The binder, a nanobody, covered a patch of neighboring β-strands and adjoining loops on a FabA-like domain protein from Bacteroidales. This surface mixed small, uncharged side chains with acidic and basic ones. All structures and outcomes were computed, and none was confirmed by experiment.

Target sequence: MWLKDKYYKVLARHVSEGCTVFRIALLPDCEVYRGHFPGKPVCPGAFNIQMVKECAMEVSGKALCIRTIKQCRLTAVVSPCTCAELDVAVSLSPVEDGLEVRARVADGEQVYMEYKGLMTVV

Starting nanobody: QVQLVESGGGLVQPGGSLRLSCAASRSVRTFYLAGWYRQAPGKERESVASHYLSSRTKYADSVKGRFTISRDNAKNTVYLQMNSLKPEDTAVYYCTTQRSAFAPLSWGQGTQVTVSS

The two are predicted to dock like this:
């Protein structure tokens, strides 16, 4: 796990019907915020995509590689200064060459990212 | 499909209490969300209370400290305890559930709550 315990920390994991939901805390001291952006931390979309991959690896128990991003919608800006905790919901569906991964990063009614794509086992 | 049936609405004086019940046709124990919305005449439907799978709750500012949401998994029932009721709480109250974070909300038919002298 590349970002776990550096960018985010898992507070809880719950199985819902058809998905696993991780409650995570954003770590405001992550080094990325020195550059993105000085004095104004903003969670990079690429880091949230990597966080989704890491959650998918945790659910599947497999090492994964992102092969195709079918959808990635960044629906609102998220910052550790304005949103300390998020839900990361992950749904995995087996396909011929790997896993179709659906994910949603949100807190309550505020959605920050919607993701759908193909990941392969490495 | 989950079917939701609300009960416990009615007429109550200001300052009074009501307990709304929402009977689900199946277990809601693993549902991502169980909640209550309300709609007053001429207004948009608004979220009142939400109870998440983590047991985290969220309330509209207008009801904080007066309303409490809970689940009773043994009875497949979601409750809304409403205390210190005010005339502005008058609305149709709808039970909602969300089976997974990706599923649409399921809605009950609603129960009328009227707070009036």
């Amino acid at each position: 796990m590349w970002l776990k315990d550096k960018y985010y920390k898992v507070l809880a994991r719950h199985v819902s019907e058809g998905c696993t939901v991780f409650r995570i805390a954003l770590l405001p001291d992550c080094e990325v915020y020195r550059g993105h952006f000085p004095g104004k931390p903003v969670c990079p979309g690429a880091f949230n995509i990597q966080m989704v991959k890491e959650c998918a690896m945790e659910v599947s128990g497999k090492a994964l590689c992102i092969r195709t991003i079918k959808q990635c919608r960044l629906t609102a800006v998220v910052s550790p200064c304005t949103c300390a905790e998020l839900d990361v919901a992950v749904s995995l569906s087996p396909v011929e060459d790997g896993l179709e991964v659906r994910a949603r990063v949100a807190d309550g009614e505020q959605v920050y990212m919607e993701y759908k794509g193909l990941m392969t086992v490495v | 499909q989950v079917q939701l049936v609300e009960s416990g609405g009615g007429l109550v004086q200001p300052g009074g209490s009501l307990r709304l019940s929402c009977a689900a046709s199946r277990s809601v124990r693993t549902f991502y969300l169980a909640g209550w919305y309300r709609q007053a005449p001429g207004k948009e439907r608004e979220s009142v209370a939400s109870h998440y799978l983590s047991s985290r709750t969220k309330y509209a500012d207008s009801v904080k400290g007066r309303f409490t949401i809970s689940r009773d998994n043994a009875k497949n029932t979601v409750y809304l305890q409403m205390n210190s009721l005010k005339p502005e709480d008058t609305a149709v109250y709808y039970c909602t559930t969300q089976r997974s974070a990706f599923a649409p909300l399921s809605w009950g038919q609603g129960t009328q709550v009227t707070v009036s002298s």

Residues are numbered sequentially along each chain, not by an antibody scheme. At the start, CDR1 lay near target S16, E17 and V21, and CDR2 near target H14 and R23. CDR3 reached from target E17 to the strands bearing A89 and R104. Each trial mutated the template, meaning the best design up to that point, and was compared with it.

## Trial 1: L53W/F102Y

L53W/F102Y was predicted to bind much more weakly and was discarded. In CDR2, L53 had rested against target H14 and S16, whereas the larger tryptophan left S16 and spread toward target A12, R23 and D87. In CDR3, tyrosine occupied roughly the same site as F102 and hydrogen-bonded to the target backbone at A89, A103 and R104. Binder R56 lost its salt bridge to target D87. Either enlarged side chain may have fitted poorly despite its new contacts.

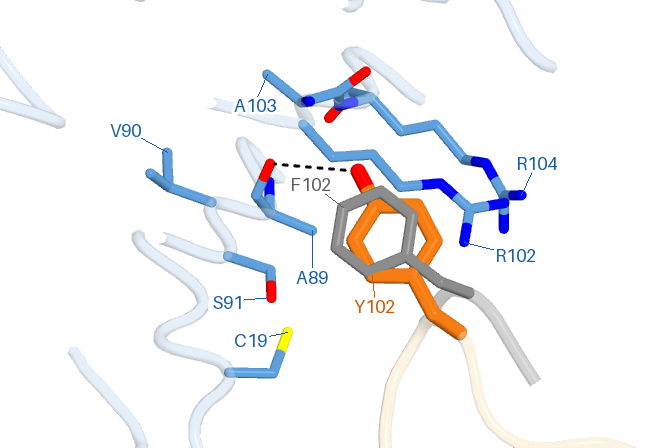
F102Y is shown with the old side chain in gray, the new one in orange and target residues, including C19, A89 and R104, in blue. Each close-up shows one of several predicted models, with close polar atoms joined by dashes; only those that persist from model to model count as bonds in the text.

## Trial 2: Y32N/R99Q

Y32N/R99Q ranked lower, leaving the template unchanged. Y32 in CDR1 had covered target V21 and hydrogen-bonded to target D87, while R99 in CDR3 had lain against target E17 and formed a backbone hydrogen bond with target S16. Both shorter amides only grazed the surface, so the loss probably reflected reduced contact at one or both positions.

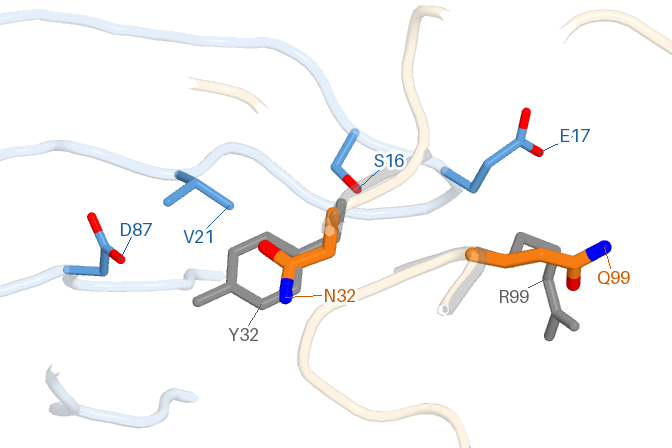
Y32N/R99Q is shown with target S16, E17, V21 and D87.

## Trial 3: L53I/S54T

L53I/S54T was predicted to bind better and became the template. I53 kept the leucine's contacts with target H14 and S16 and also reached V21, while T54, like the serine, lay against H14. These β-branched CDR2 side chains may have fitted the strand surface more snugly, offsetting the loss of the hydrogen bond from binder Y32 to target D87. Their separate contributions were not resolved.

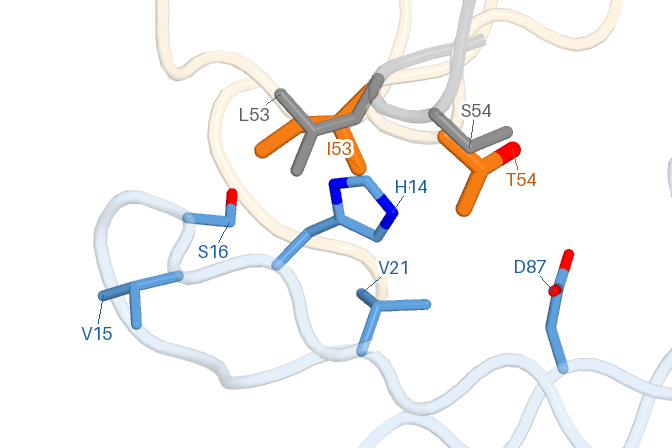
L53I/S54T is shown with target H14, V15, S16, V21 and D87.

## Trial 4: I53V/S100A

I53V/S100A came out far behind in the prediction and was dropped. Valine, one carbon shorter, retained target H14 and V21 but no longer reached S16. In CDR3, S100 had sat against target G18, whereas alanine only brushed target S16 and E17. Binder F102 also lost contact with target C19. Together, the two trimmed side chains appeared to loosen the fit along this edge of the site.

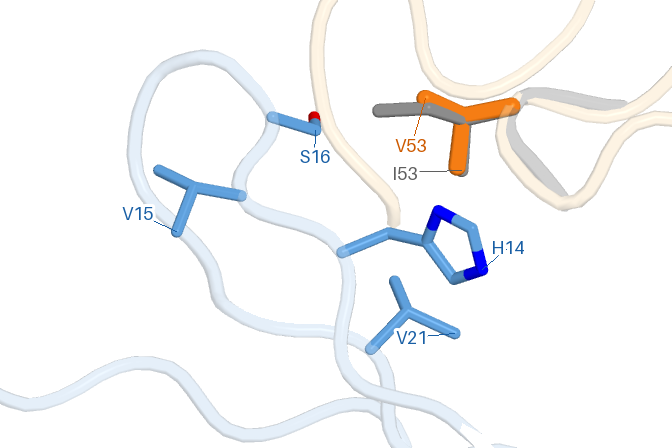
I53V is shown with target H14, V15, S16 and V21.

## Trial 5: Y32I/Y52F

The prediction placed Y32I/Y52F below the template, which was retained. I32 still touched target V21 but lacked the backbone hydrogen bond to target S16 seen with Y32, and binder T30 and R99 lost theirs too. In CDR2, F52 lay against target G108 as the tyrosine had. The weakened bonding around S16 was a plausible cause, although removal of the Y52 hydroxyl could also have contributed.

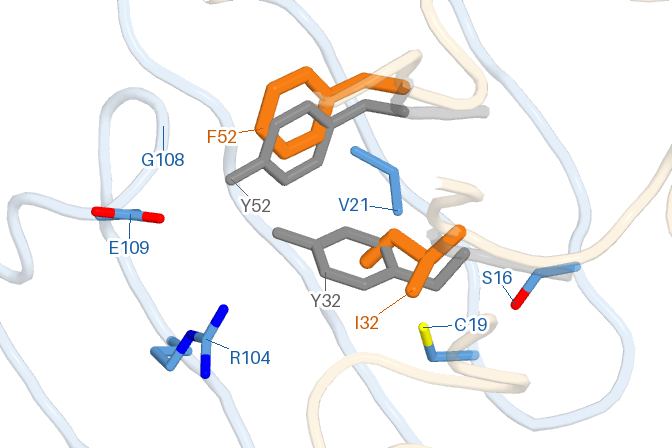
Y32I/Y52F is shown with target S16, V21, R104, G108 and E109.

## Trial 6: T57I

T57I was predicted to be neutral and was not carried forward. Neither threonine nor isoleucine at this CDR2 position touched the target consistently, so the added hydrophobic surface presumably had nothing to cover.

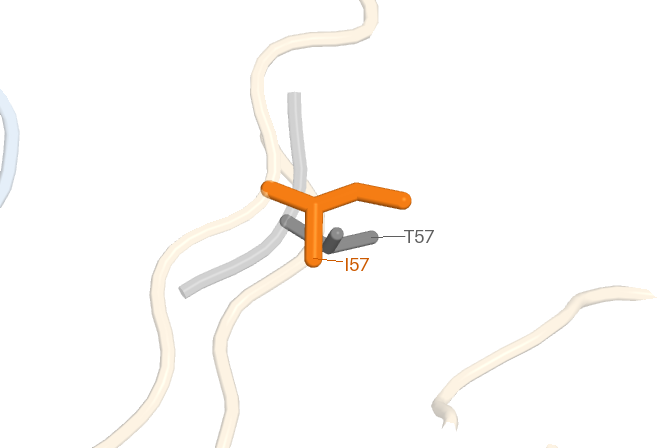
T57I is shown with no target residue near enough to be drawn.

## Trial 7: T54Y

T54Y was predicted to bind worse and was set aside. T54 had contacted target H14, whereas tyrosine extended to target A12, R13 and R23 and hydrogen-bonded to the backbone of H14 and V21. However, binder I53 and Y32 lost interactions with target S16, and binder F31 left target E17. The large ring seemed to gain its contacts at the expense of its neighbors.

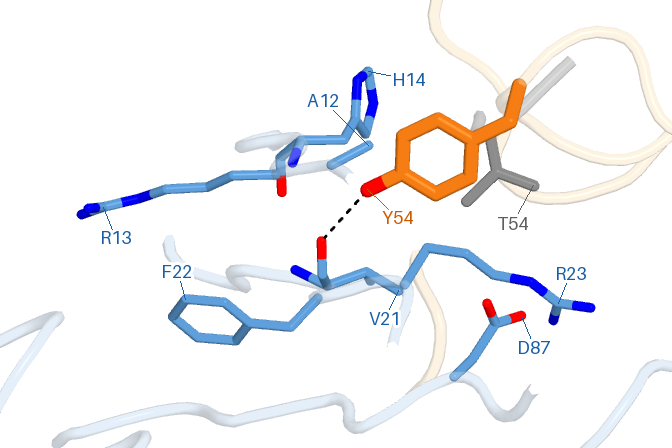
T54Y is shown with target A12, R13, H14, V21 and R23.

## Trial 8: I53S/T54S

I53S/T54S ranked far lower and was not kept. S53 offered a hydrogen bond to target H14 in place of the isoleucine's broad contact with H14, S16 and V21, while S54 still touched H14. Because the starting design had also carried S54, the loss of nonpolar bulk at position 53 was the likelier explanation for so large a drop.

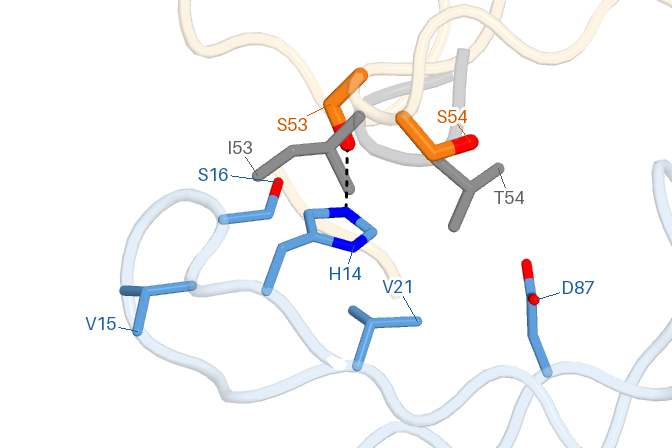
I53S/T54S is shown with target H14, V15, S16, V21 and D87.

## Trial 9: R26Y/Y32S

R26Y/Y32S was predicted to be strongly deleterious, and the template stood. In CDR1, tyrosine removed the salt bridge from R26 to target E17 and found no lasting contact of its own. S32 left target V21 and barely reached target S16, to which binder T30 and R99 also lost their backbone hydrogen bonds. A new salt bridge from R99 to E17 apparently could not make up for these losses.

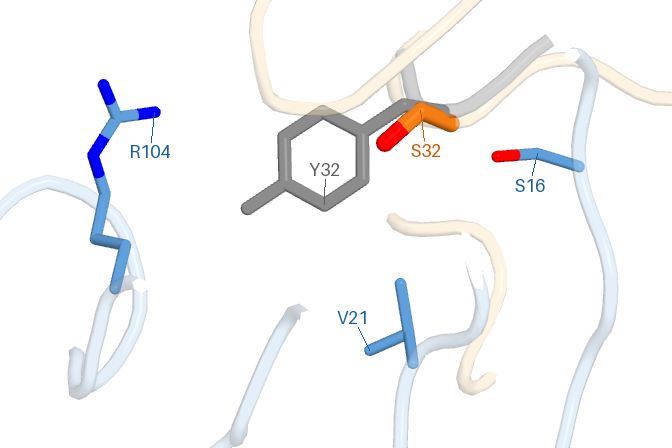
Y32S is shown with target S16, V21 and R104.

## Trial 10: T54N/F102E

T54N/F102E came out far behind in the prediction and was discarded. The model could not place this variant reliably, so its contacts could not be read. In the template, T54 had touched target H14, and F102 had lain among target C19, A89, V90, S91, R102, A103 and R104. Burying a carboxylate in that partly nonpolar site would probably be costly, but T54N could not be excluded as a cause.

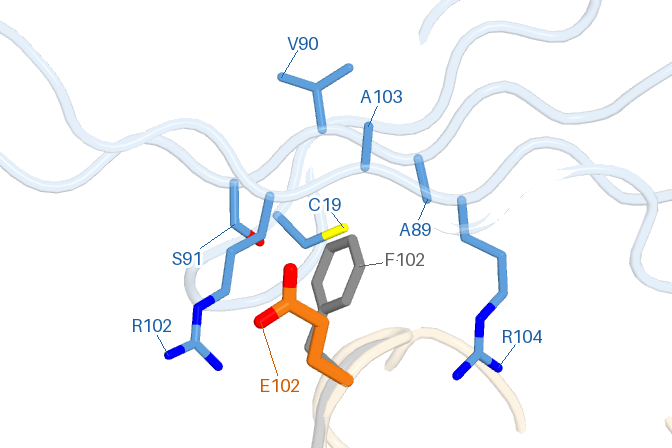
F102E is shown with target C19, A89 to S91 and R102 to R104.

## Trial 11: T30I/S100P

A large drop in predicted binding followed T30I/S100P, which was not adopted. I30 in CDR1 preserved the backbone hydrogen bond to target S16 and added contact with target E17, but binder F31 lost its own contact there. P100 gave up the serine's contact with target G18 and only skimmed E17. Proline may have constrained CDR3 unfavorably, or isoleucine may have displaced F31.

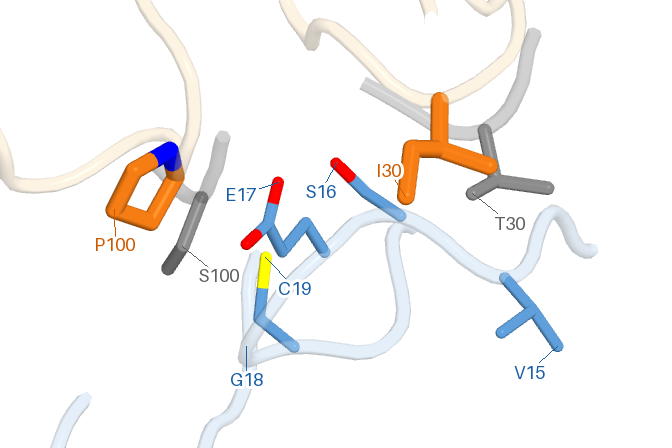
T30I/S100P is shown with target V15 to C19.

## Trial 12: A101G

A101G was predicted to bind far more weakly, so alanine was retained. Glycine kept the backbone hydrogen bond from this CDR3 position to target R104. Elsewhere, contacts were both gained and lost, and they did not explain the size of the effect. Removing the methyl group may have made the loop beside binder F102 too flexible.

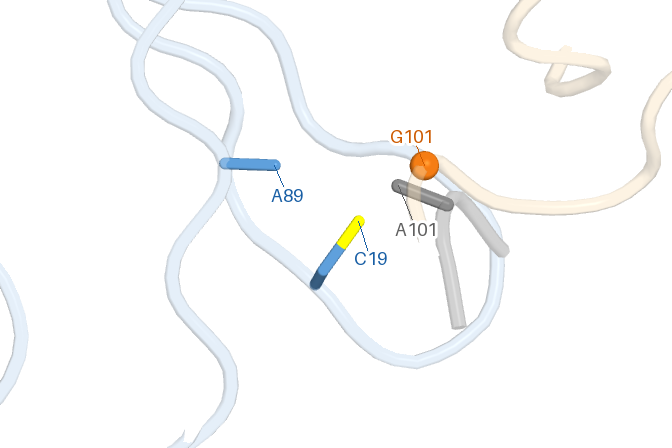
A101G is shown with target C19 and A89.

## Trial 13: F102T

F102T ranked far lower and was dropped. No dependable model of the complex emerged. As a single mutation, it isolated the importance of this position: threonine was probably too small to fill the space that the ring had occupied between target C19, A89, S91 and R102.

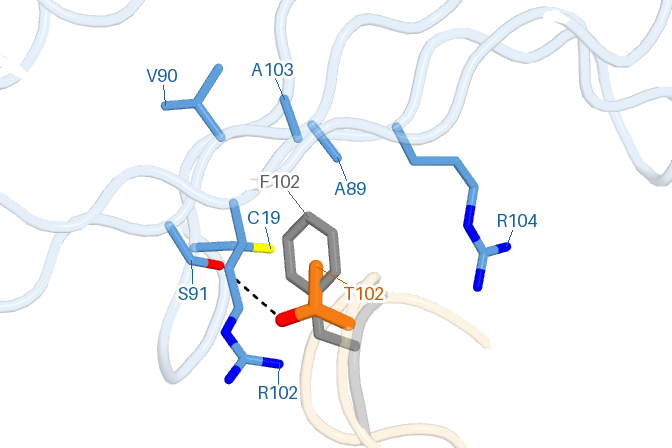
F102T is shown with target C19, A89 to S91 and R102 to R104.

## Trial 14: L105K

L105K was predicted to be beneficial and was carried into the template. L105 in CDR3 had made no persistent target contact, whereas lysine came just within reach of target E109. Binder Y52 gained a hydrogen bond to E109 as binder S47 lost one, and binder T30 and Y32 lost their backbone bonds to target S16. A positive charge near the glutamate may have helped, although the direct contact was slight.

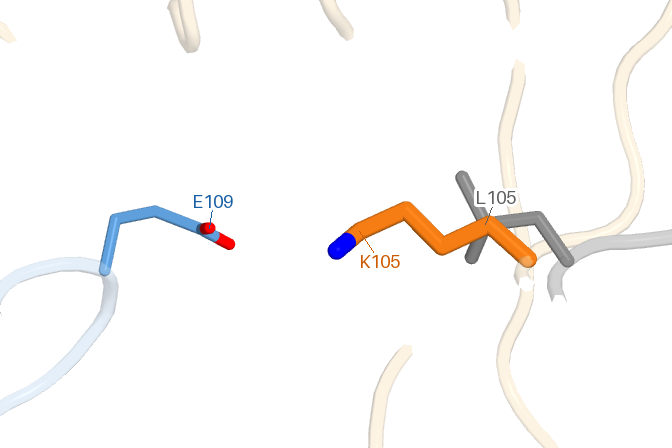
L105K is shown with target E109.

## Trial 15: Y32R/L33M

Y32R/L33M was predicted to bind more tightly and became the template. Y32 had contacted target V21 and, in the preceding template, hydrogen-bonded to target R104. Arginine instead formed a salt bridge with target E109 and a hydrogen bond to the backbone of target G108. Its length and charge offered a route to this acidic loop that asparagine, isoleucine and serine had lacked. M33, like the leucine, only brushed E109, so R32 was the more plausible contributor, though it was not tested alone.

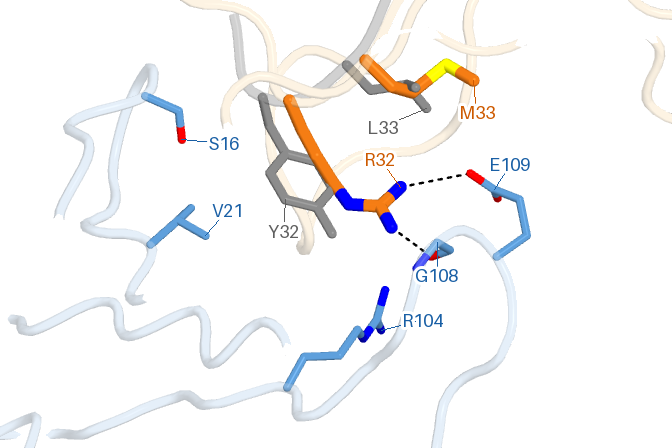
Y32R/L33M is shown with target S16, V21, R104, G108 and E109.

## Trial 16: R99V/S100N

R99V/S100N left predicted binding about the same, and the template was kept. Valine lay against target E17 as the arginine had. S100 had been only loosely associated with the target, whereas asparagine hydrogen-bonded to the E17 backbone and touched target C19. A charge at position 99 thus seemed dispensable here, unless the new N100 contacts masked its loss.

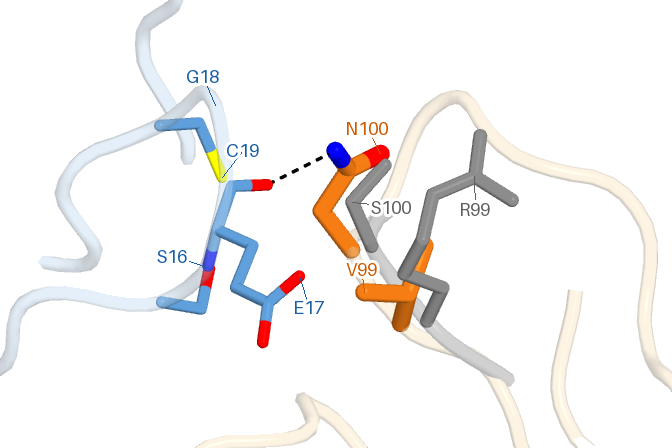
R99V/S100N is shown with target S16, E17, G18 and C19.

## Trial 17: Y52K/R56Y

Y52K/R56Y was predicted to bind far worse and was discarded. Its position on the target was too uncertain to assign contacts. In the template, Y52 had covered target G108 and hydrogen-bonded to E109, while R56 had formed a salt bridge with target D107 despite lying against the like-charged target R23. Removing both probably deprived CDR2 of much of its hold on the acidic region.

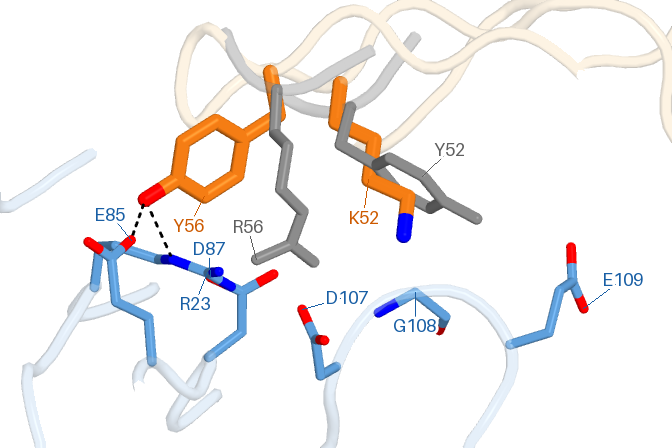
Y52K/R56Y is shown with target R23, D87, D107, G108 and E109.

## Trial 18: F102K

F102K was predicted to be strongly deleterious and was not kept. Again, the model found no reliable binding arrangement. Lysine replaced the flat ring that had lain against target C19, A89, S91, R102 and A103 with a flexible, charged chain. Together with the glutamate and threonine variants, this suggested a site suited to a large nonpolar group.

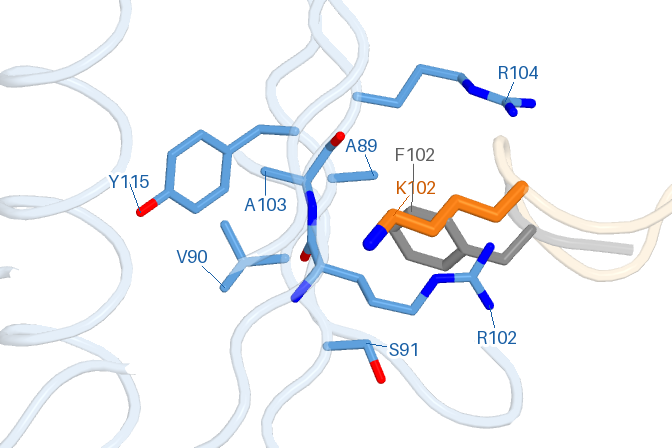
F102K, laid onto the earlier design's pose, is shown with target A89 to S91, R102 to R104 and Y115.

## Final design and target preferences

The best design came from trial 15 and carried Y32R/L33M/L53I/S54T/L105K. It was predicted to bind far better than the starting nanobody, with a confidently modelled interface in which binder R32 and K105 both formed salt bridges with target E109.

Final nanobody: QVQLVESGGGLVQPGGSLRLSCAASRSVRTFRMAGWYRQAPGKERESVASHYITSRTKYADSVKGRFTISRDNAKNTVYLQMNSLKPEDTAVYYCTTQRSAFAPKSWGQGTQVTVSS

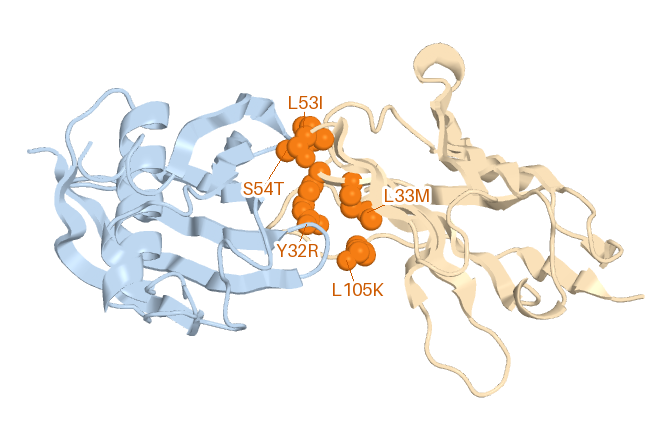
The final complex is shown with the target in pale blue, the binder in pale orange and the side chains that differ from the start as orange spheres.

The predictions favored a binder with closely fitted nonpolar contacts and positive charges facing the target's acidic residues. Phenylalanine at binder position 102 filled the site formed by target C19, A89, S91, R102 and A103, with alanine preferred to glycine beside it at 101. Isoleucine at 53 covered target H14, S16 and V21, alongside a compact threonine at 54. Binder R32 and K105 paired with target E109, supported by Y52, while binder R56 and K58 paired with target D107, and binder R26 with target E17. Several of these preferences rested on paired mutations, and K58 was never varied.

The predictions disfavored small or charged residues at 102, glycine at 101 and tyrosine at 54. In paired mutations, they also went against tyrosine at 102, tryptophan, valine or serine at 53, shorter side chains at 32, and the joint loss of Y52 and R56. Extra hydrogen bonds were no guarantee of better predicted binding, particularly when a bulkier side chain disturbed the contacts around it.